The target is the RNA-binding protein KhpA from Verrucomicrobiae, or possibly one domain of it.

Target sequence: MQEFLEYVVVQLIKHPEGASVLHDQNGEKHLYRIRLHPDDAGRVIGRNGKTIGAIRSLAIASAQFHNIRVDVELEETEAS

The binder is an antibody Fv, starting from: VH: QVQLQESGPGLVKPSETLSLTCSVSGASLSGYSWIWIRQPAGKGLEWIGRFYDGSSPKYNPSLRSRVTMSVDTSKNQFSLKLTSVTAADTAVYYCARGKKEPLGISPFAYWGQGTLVTVSS VL: DIQMTQSPATLSASVGDRVSITCRASQSIHNYLAWYQQKPGKAPKLLIYKANKLESGVPSRFSGSGSGSEFTLTISSLQPDDFAIYYCQQHFDYPLTFGQGTKVEIK

Co-folded model of the target and the binder:
Amino acid sequence: MQEFLEYVVVQLIKHPEGASVLHDQNGEKHLYRIRLHPDDAGRVIGRNGKTIGAIRSLAIASAQFHNIRVDVELEETEAS
Amino acid sequence: QVQLQESGPGLVKPSETLSLTCSVSGASLSGYSWIWIRQPAGKGLEWIGRFYDGSSPKYNPSLRSRVTMSVDTSKNQFSLKLTSVTAADTAVYYCARGKKEPLGISPFAYWGQGTLVTVSS
Amino acid sequence: DIQMTQSPATLSASVGDRVSITCRASQSIHNYLAWYQQKPGKAPKLLIYKANKLESGVPSRFSGSGSGSEFTLTISSLQPDDFAIYYCQQHFDYPLTFGQGTKVEIK
């Protein structure tokens, strides 16, 4: 799952070294957080969130074929 | 086949500038991260800095005030300067290339042989 | 800065033994952990990256495990060529940092 998300995200962004897909497992749930350079967030979100929504839907569909539960979210960059 | 070779003076006087060059064959500098690492005799590894084309260099905060990396694309080389050296800077210095990964910070897949730099009067 | 701590500092073992080296990070690095092998007078060699991915050309007796802040390098059956110093390294955030090393030596 991490590799899949990496290959999708790399197609959308300009700063690949500043990005990562962070995997956390809490019990049976797998959470994937996409960390981005601030200049790339809009490219991954897309208009009205449609791009990040499509990425999330593909990841969930892929996870269901492998009998695992996943969630995908964009990690917020805080100024503080 | 990618090969890296460090070169530079093996002896540097205290308070002077340590200068090293890494010559790269078998690959272009673009599209990869390029790294300097050092290792004092019988001690662990210390990351010095990283260059990636199109980005500002990243340096170890402990050395940032004294370190500069540069690149010469015409010679396919990248270089290290460390100013105001002391005996604590005596080490084997390695250049390295990062592994190509889609995202994130690369581990170091290819290393030069290393060159010993001694800081002594 | 993320501190990396290895244990043990020295490990004495015989050919054929199963050995394990532990690396701990001072904060979560998820799976962004690499292992290197270094022999005397030589540069380090990358063995494992992203905690459990074996670098091309590395023997399958080497394996990595762990995530978050605790990681293990395992050599399933120690060979004479495996007596060396092993370093872990986080490749998650700058500054990049190494563990202090674990020497694997003949018992």
């Amino acid at each position: 799952m991490q590799e899949f998300l990496e290959y999708v995200v790399v197609q959308l962004i300009k700063h690949p070294e500043g990005a990562s897909v962070l995997h956390d497992q809490n019990g049976e749930k797998h959470l994937y957080r996409i960390r981005l350079h601030p200049d790339d967030a809009g490219r991954v979100i897309g208009r009205n969130g449609k791009t990040i929504g499509a990425i999330r839907s593909l990841a969930i569909a892929s996870a269901q074929f492998h009998n695992i539960r996943v969630d995908v979210e964009l990690e917020e960059t805080e100024a503080s | 086949q990618v090969q890296l070779q460090e070169s530079g003076p093996g002896l540097v006087k205290p308070s002077e500038t340590l200068s090293l060059t890494c010559s790269v064959s078998g690959a272009s500098l673009s599209g990869y991260s390029w790294i300097w690492i050092r290792q004092p005799a019988g001690k662990g590894l210390e990351w010095i800095g990283r260059f990636y084309d199109g980005s500002s260099p990243k340096y170890n905060p402990s050395l940032r005030s004294r370190v500069t990396m540069s690149v010469d694309t015409s010679k396919n080389q990248f270089s290290l300067k460390l100013t105001s050296v002391t005996a604590a800077d005596t080490a084997v210095y390695y250049c390295a290339r990062g592994k190509k990964e889609p995202l994130g910070i690369s581990p170091f897949a290819y290393w030069g042989q290393g060159t010993l730099v001694t800081v002594s009067s | 800065d993320i501190q990396m701590t290895q244990s043990p500092a020295t490990l004495s073992a015989s050919v054929g033994d199963r050995v394990s080296i532990t690396c701990r990070a001072s904060q979560s690095i998820h799976n962004y952990l690499a292992w290197y092998q270094q022999k005397p007078g030589k540069a380090p060699k990358l063995l494992i990256y992203k905690a459990n991915k074996l670098e091309s050309g590395v023997p399958s007796r080497f394996s990595g495990s762990g995530s978050g802040s605790e990681f293990t390098l395992t050599i399933s059956s120690l060979q004479p060529d495996d007596f060396a110093i092993y370093y872990c390294q986080q490749h998650f955030d700058y500054p990049l940092t190494f563990g202090q090393g674990t020497k694997v030596e003949i018992k």

The site spans helical residues (Q2, E3, E6, V9, V10, P16, E17), strand residues (S20 to D24, R33, R35) and nearby loops, including H15 and A19. Binder residues are marked HC (heavy chain) or LC (light chain) and numbered sequentially along each; unmarked residues are the target's. Every structure and binding effect here is computed, not observed. Each design mutates the incumbent, the best design so far, and is compared with it.

## Design 1

Problem: What does LC H30→I/Y32→H do in CDR-L1?

Solution: It is predicted to impair binding severely. In the incumbent, LC H30 rests against L22 and LC Y32 against S20. The variant has no reliable pose, so a need for these particular rings is only a guess.

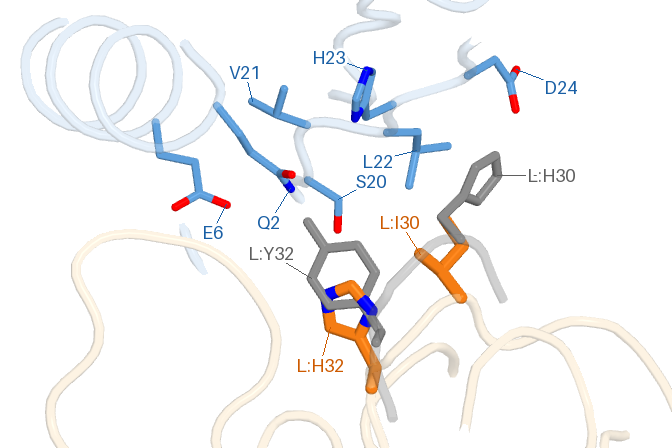
LC H30→I/Y32→H near S20 and L22, with old side chains gray, new ones orange and target residues blue. Dashes in these pictures mark polar contacts in a single prediction; some don't hold up in repeat predictions, and the text doesn't count them.

## Design 2

Problem: How does HC P102→I/LC H30→L fare?

Solution: Predicted affinity is far lower. HC P102, in CDR-H3, lies against E6, Y7 and V10, and LC H30 against L22. The new complex cannot be modelled with confidence. Losing proline's rigidity or histidine's flat ring could be responsible.

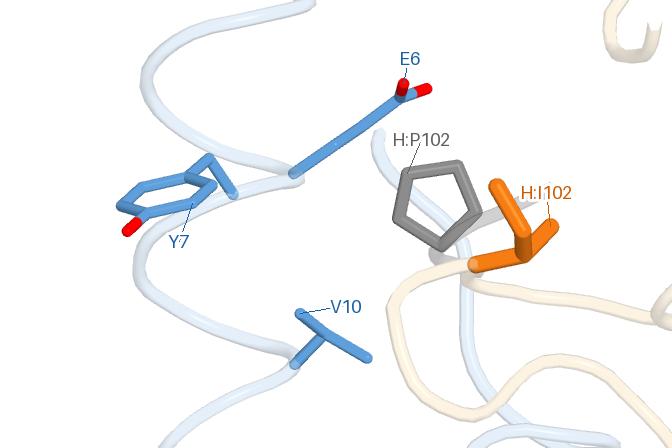
HC P102→I beside E6, Y7 and V10.

## Design 3

Problem: What follows from HC I105→G/LC K50→G?

Solution: This pair is expected to hurt badly, and its pose is uncertain. Glycine can reproduce neither the packing of HC I105 on E17 nor the salt bridge from LC K50, in CDR-L2, to E6. It may also loosen both loops.

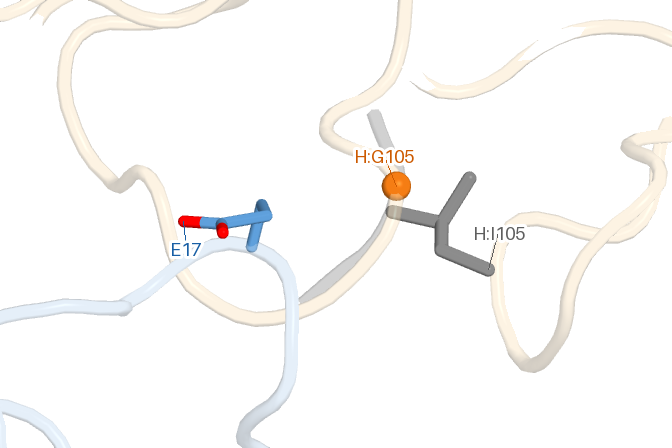
HC I105→G beside E17.

## Design 4

Problem: How does HC G104→R/LC F92→L compare?

Solution: It is inferior by the score, with no dependable pose. The incumbent's HC G104 hydrogen-bonds backbone to backbone with P16 and A19, an approach that arginine may crowd. LC F92, in CDR-L3, leans on R35 and bonds to it through its backbone; leucine's effect is unresolved.

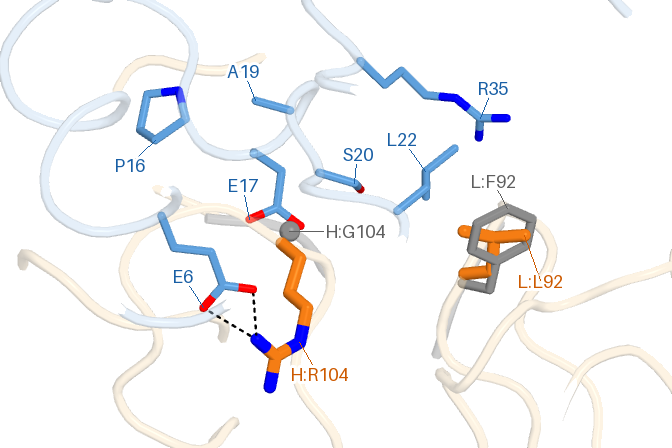
HC G104→R/LC F92→L near P16, A19 and R35.

## Design 5

Problem: What is the effect of HC S33→G/L103→T?

Solution: The mutations are predicted to destabilize the complex. HC S33, in CDR-H1, only grazes E17, whereas HC L103 nestles among E6, V9, V10, P16, A19 and S20. Threonine may be too small and polar for this largely nonpolar patch, though no trustworthy pose confirms that.

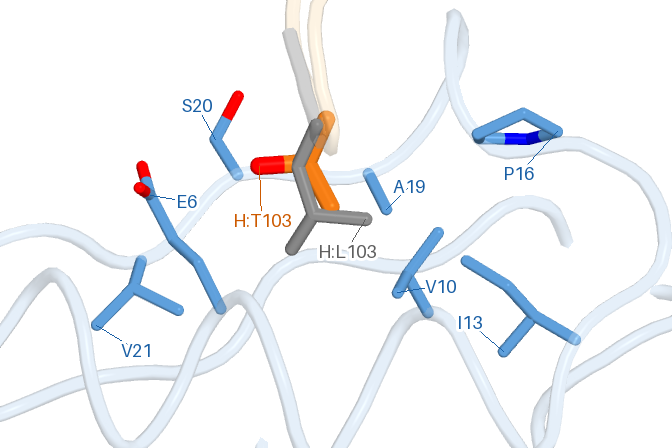
HC L103→T near V10, P16 and A19.

## Design 6

Problem: What happens with LC N31→L/Y32→L?

Solution: Predicted affinity is about the same, so the incumbent stays. LC N31's hydrogen bond to Q2 and LC Y32's packing on S20 give way to faint contacts with H23 and L22, respectively. Meanwhile E17 trades HC R50 and LC Y94 for packing with HC Y52 and a hydrogen bond from HC S55, perhaps offsetting the losses.

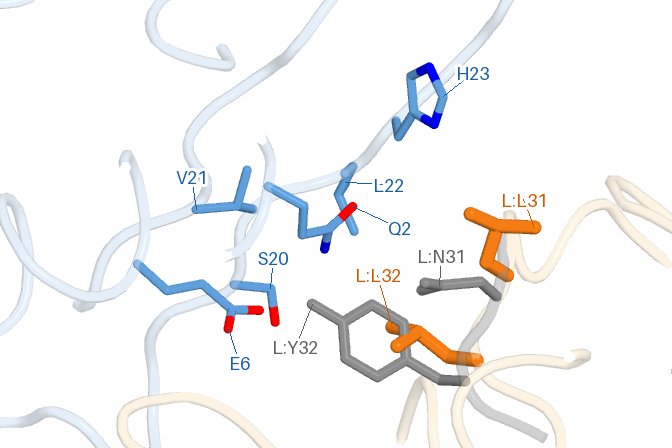
LC N31→L/Y32→L near Q2, S20, L22 and H23.

## Design 7

Problem: Where does HC L103→H/LC N31→S rank?

Solution: It is predicted to impair binding, and yields no convincing pose. Histidine brings a polar ring to the position facing V10 and P16, while serine may be too short to reach Q2 as LC N31 does.

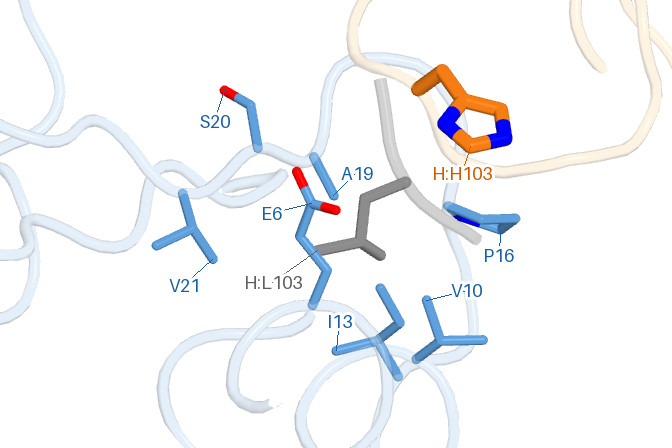
HC L103→H near V10, P16 and A19.

## Design 8

Problem: What does HC L103→K/LC K50→L change?

Solution: Predicted affinity is lower. Lysine puts a charge where HC L103 meets nonpolar surface, and leucine cannot form LC K50's salt bridge to E6. Either could matter; the pose is too uncertain to tell.

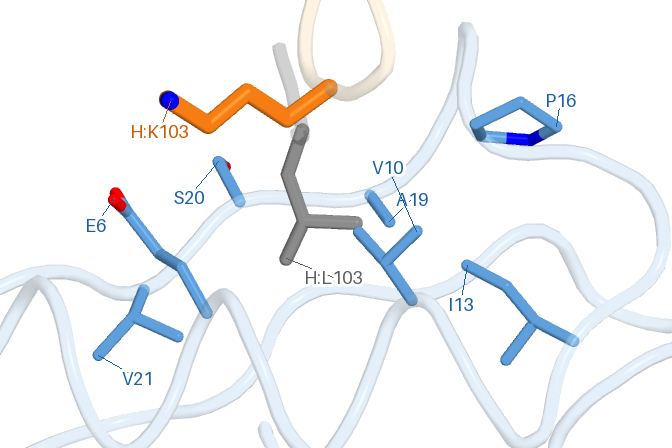
HC L103→K near E6, V10 and P16.

## Design 9

Problem: How does HC L103→I/P107→A fare in CDR-H3?

Solution: It is predicted to improve binding, and becomes the incumbent. HC I103 retains leucine's contacts with E6, V10, P16, A19 and S20, but not V9. HC position 107 makes no lasting target contact as either residue. At E17, packing passes from HC R50 to HC Y52. These contacts do not clearly explain the gain, which may reflect loop shape.

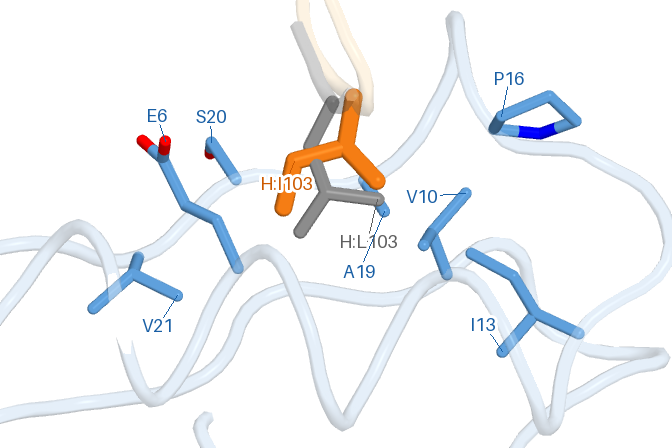
HC L103→I near E6, V10, P16, A19 and S20.

## Design 10

Problem: What comes of HC Y52→P/G104→W?

Solution: The design is far inferior by the score and lacks a credible pose. Proline removes the CDR-H2 ring lying against E17, and tryptophan adds bulk where HC G104 meets the backbone of P16 and A19.

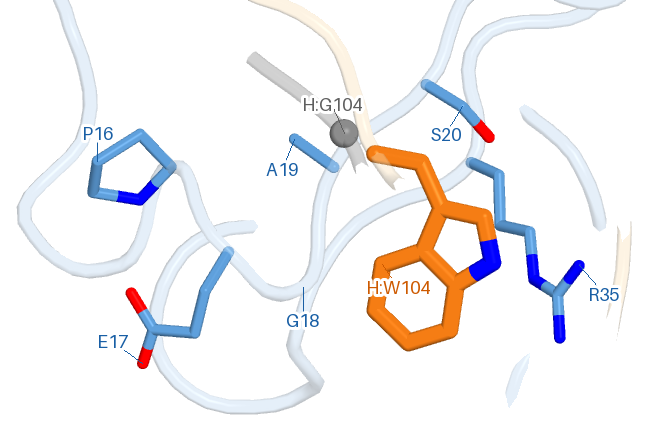
HC G104→W near P16, E17 and A19.

## Design 11

Problem: How does HC G104→A/I105→R compare?

Solution: It is predicted to destabilize the complex greatly, leaving the pose undetermined. HC I105 only brushes E17 in the incumbent, and arginine brings no evident benefit despite its complementary charge. Possibly even alanine's methyl disturbs HC G104's backbone bonds.

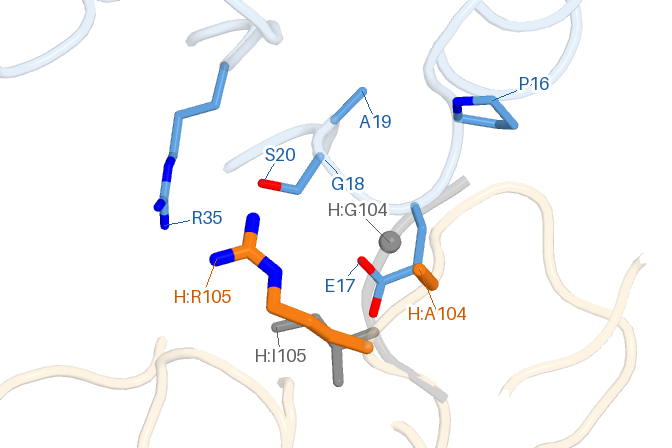
HC G104→A/I105→R near P16, E17 and A19, with the variant laid onto the earlier design's pose.

## Design 12

Problem: What is the result of HC G104→V/LC F92→Y?

Solution: Predicted affinity falls sharply, with no reliable pose. Tyrosine adds a hydroxyl to the ring lying on R35, and valine adds branching beside P16 and A19. Every replacement of HC G104 so far has lost, suggesting little room for a side chain, though each accompanies another mutation.

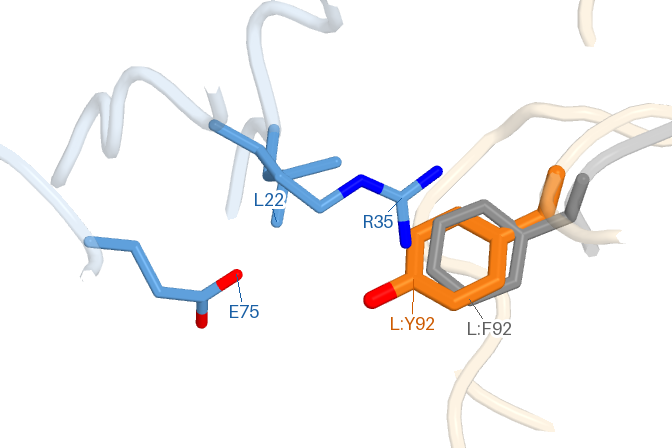
LC F92→Y near L22 and R35.

## Design 13

Problem: What does HC K99→R/LC H30→Y do?

Solution: It is expected to help, and is carried forward. In the incumbent, LC H30 touches L22 and hydrogen-bonds to D24. Tyrosine extends along L22, H23 and D24 and hydrogen-bonds to R33 instead, while LC Y32 gains a hydrogen bond to Q2. HC position 99, in CDR-H3, makes no persistent contact before or after. Tyrosine's reach is the likelier cause, but is not tested alone.

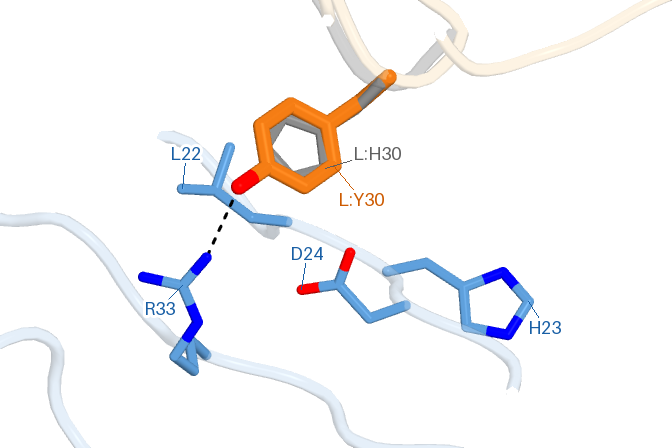
LC H30→Y beside L22, H23, D24 and R33.

## Design 14

Problem: Where does HC Y52→D/LC Y30→N rank?

Solution: It is expected to hurt greatly. HC D52 replaces packing on E17 with a nearby like charge, probably repulsive. LC N30 keeps L22 and hydrogen-bonds to the H23 backbone, but loses D24 and R33. LC Y32's bond to Q2 also disappears. A new salt bridge from LC D93 to R35 apparently cannot compensate.

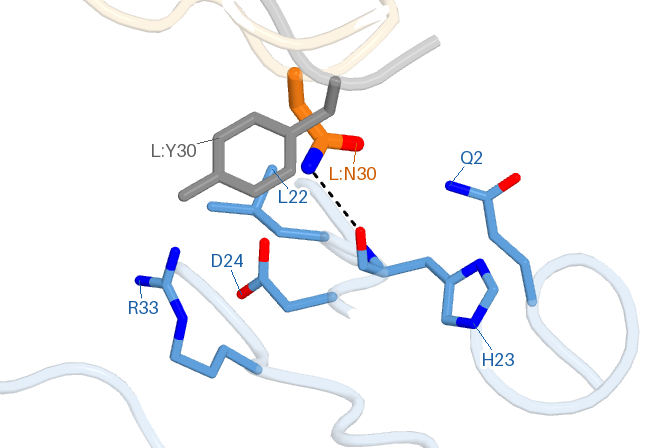
LC Y30→N near L22, H23, D24 and R33.

## Design 15

Problem: What follows from HC S55→E/LC F92→V?

Solution: The design is superior by the score and replaces the incumbent. In CDR-H2, HC S55 has no stable contact, whereas the longer glutamate packs against H15 and hydrogen-bonds to it. LC V92 gives up phenylalanine's packing on L22 and R35 but bonds to R35 through its backbone. Either change may contribute.

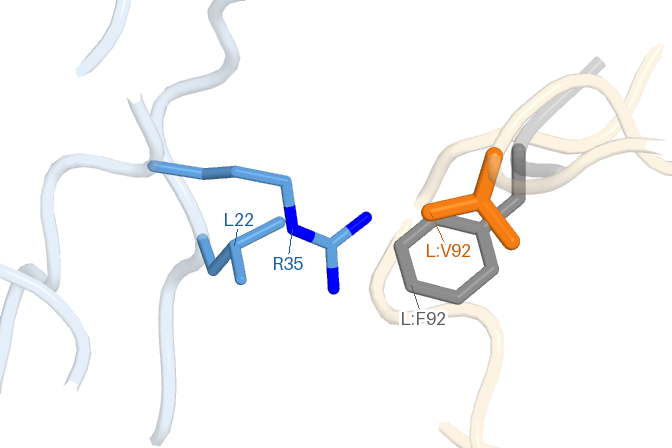
LC F92→V beside L22 and R35.

## What the target wants

Design 15 is the overall best, carrying HC S55→E/K99→R/L103→I/P107→A and LC H30→Y/F92→V. It is far superior to the start by the score, and its predicted interface is confident.

Final sequences: VH: QVQLQESGPGLVKPSETLSLTCSVSGASLSGYSWIWIRQPAGKGLEWIGRFYDGESPKYNPSLRSRVTMSVDTSKNQFSLKLTSVTAADTAVYYCARGRKEPIGISAFAYWGQGTLVTVSS VL: DIQMTQSPATLSASVGDRVSITCRASQSIYNYLAWYQQKPGKAPKLLIYKANKLESGVPSRFSGSGSGSEFTLTISSLQPDDFAIYYCQQHVDYPLTFGQGTKVEIK

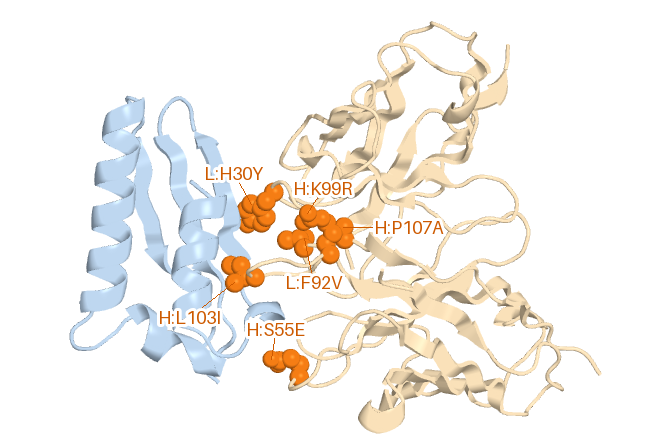
The whole final complex, with the target pale blue, the binder pale orange and side chains differing from the start as orange spheres.

Because mutations come in pairs, single-position preferences are inferences. The predictions favor a CDR-H3 tip with HC P102 against E6 and V10, an aliphatic residue such as HC I103 on the V10, P16 and A19 patch, and HC G104 for close backbone bonding.

Around that tip, they favor positive charges facing the glutamates: LC K50 at E6, LC K53 at E3 and HC R50 at E17, which HC Y52 and LC Y94 also contact. LC Y30 supplies an aromatic ring over L22 and D24, and HC E55 a long polar side chain for H15. R35 pairs with LC D93 and the backbone of LC V92, where a ring seems unnecessary. LC N31 and LC Y32 bond to Q2, though these positions tolerate leucine in an earlier design.

The predictions argue against any side chain at HC 104, polar or charged residues at HC 103, an acid at HC 52, nonaromatic residues at LC 30, and removing the charge at LC 50.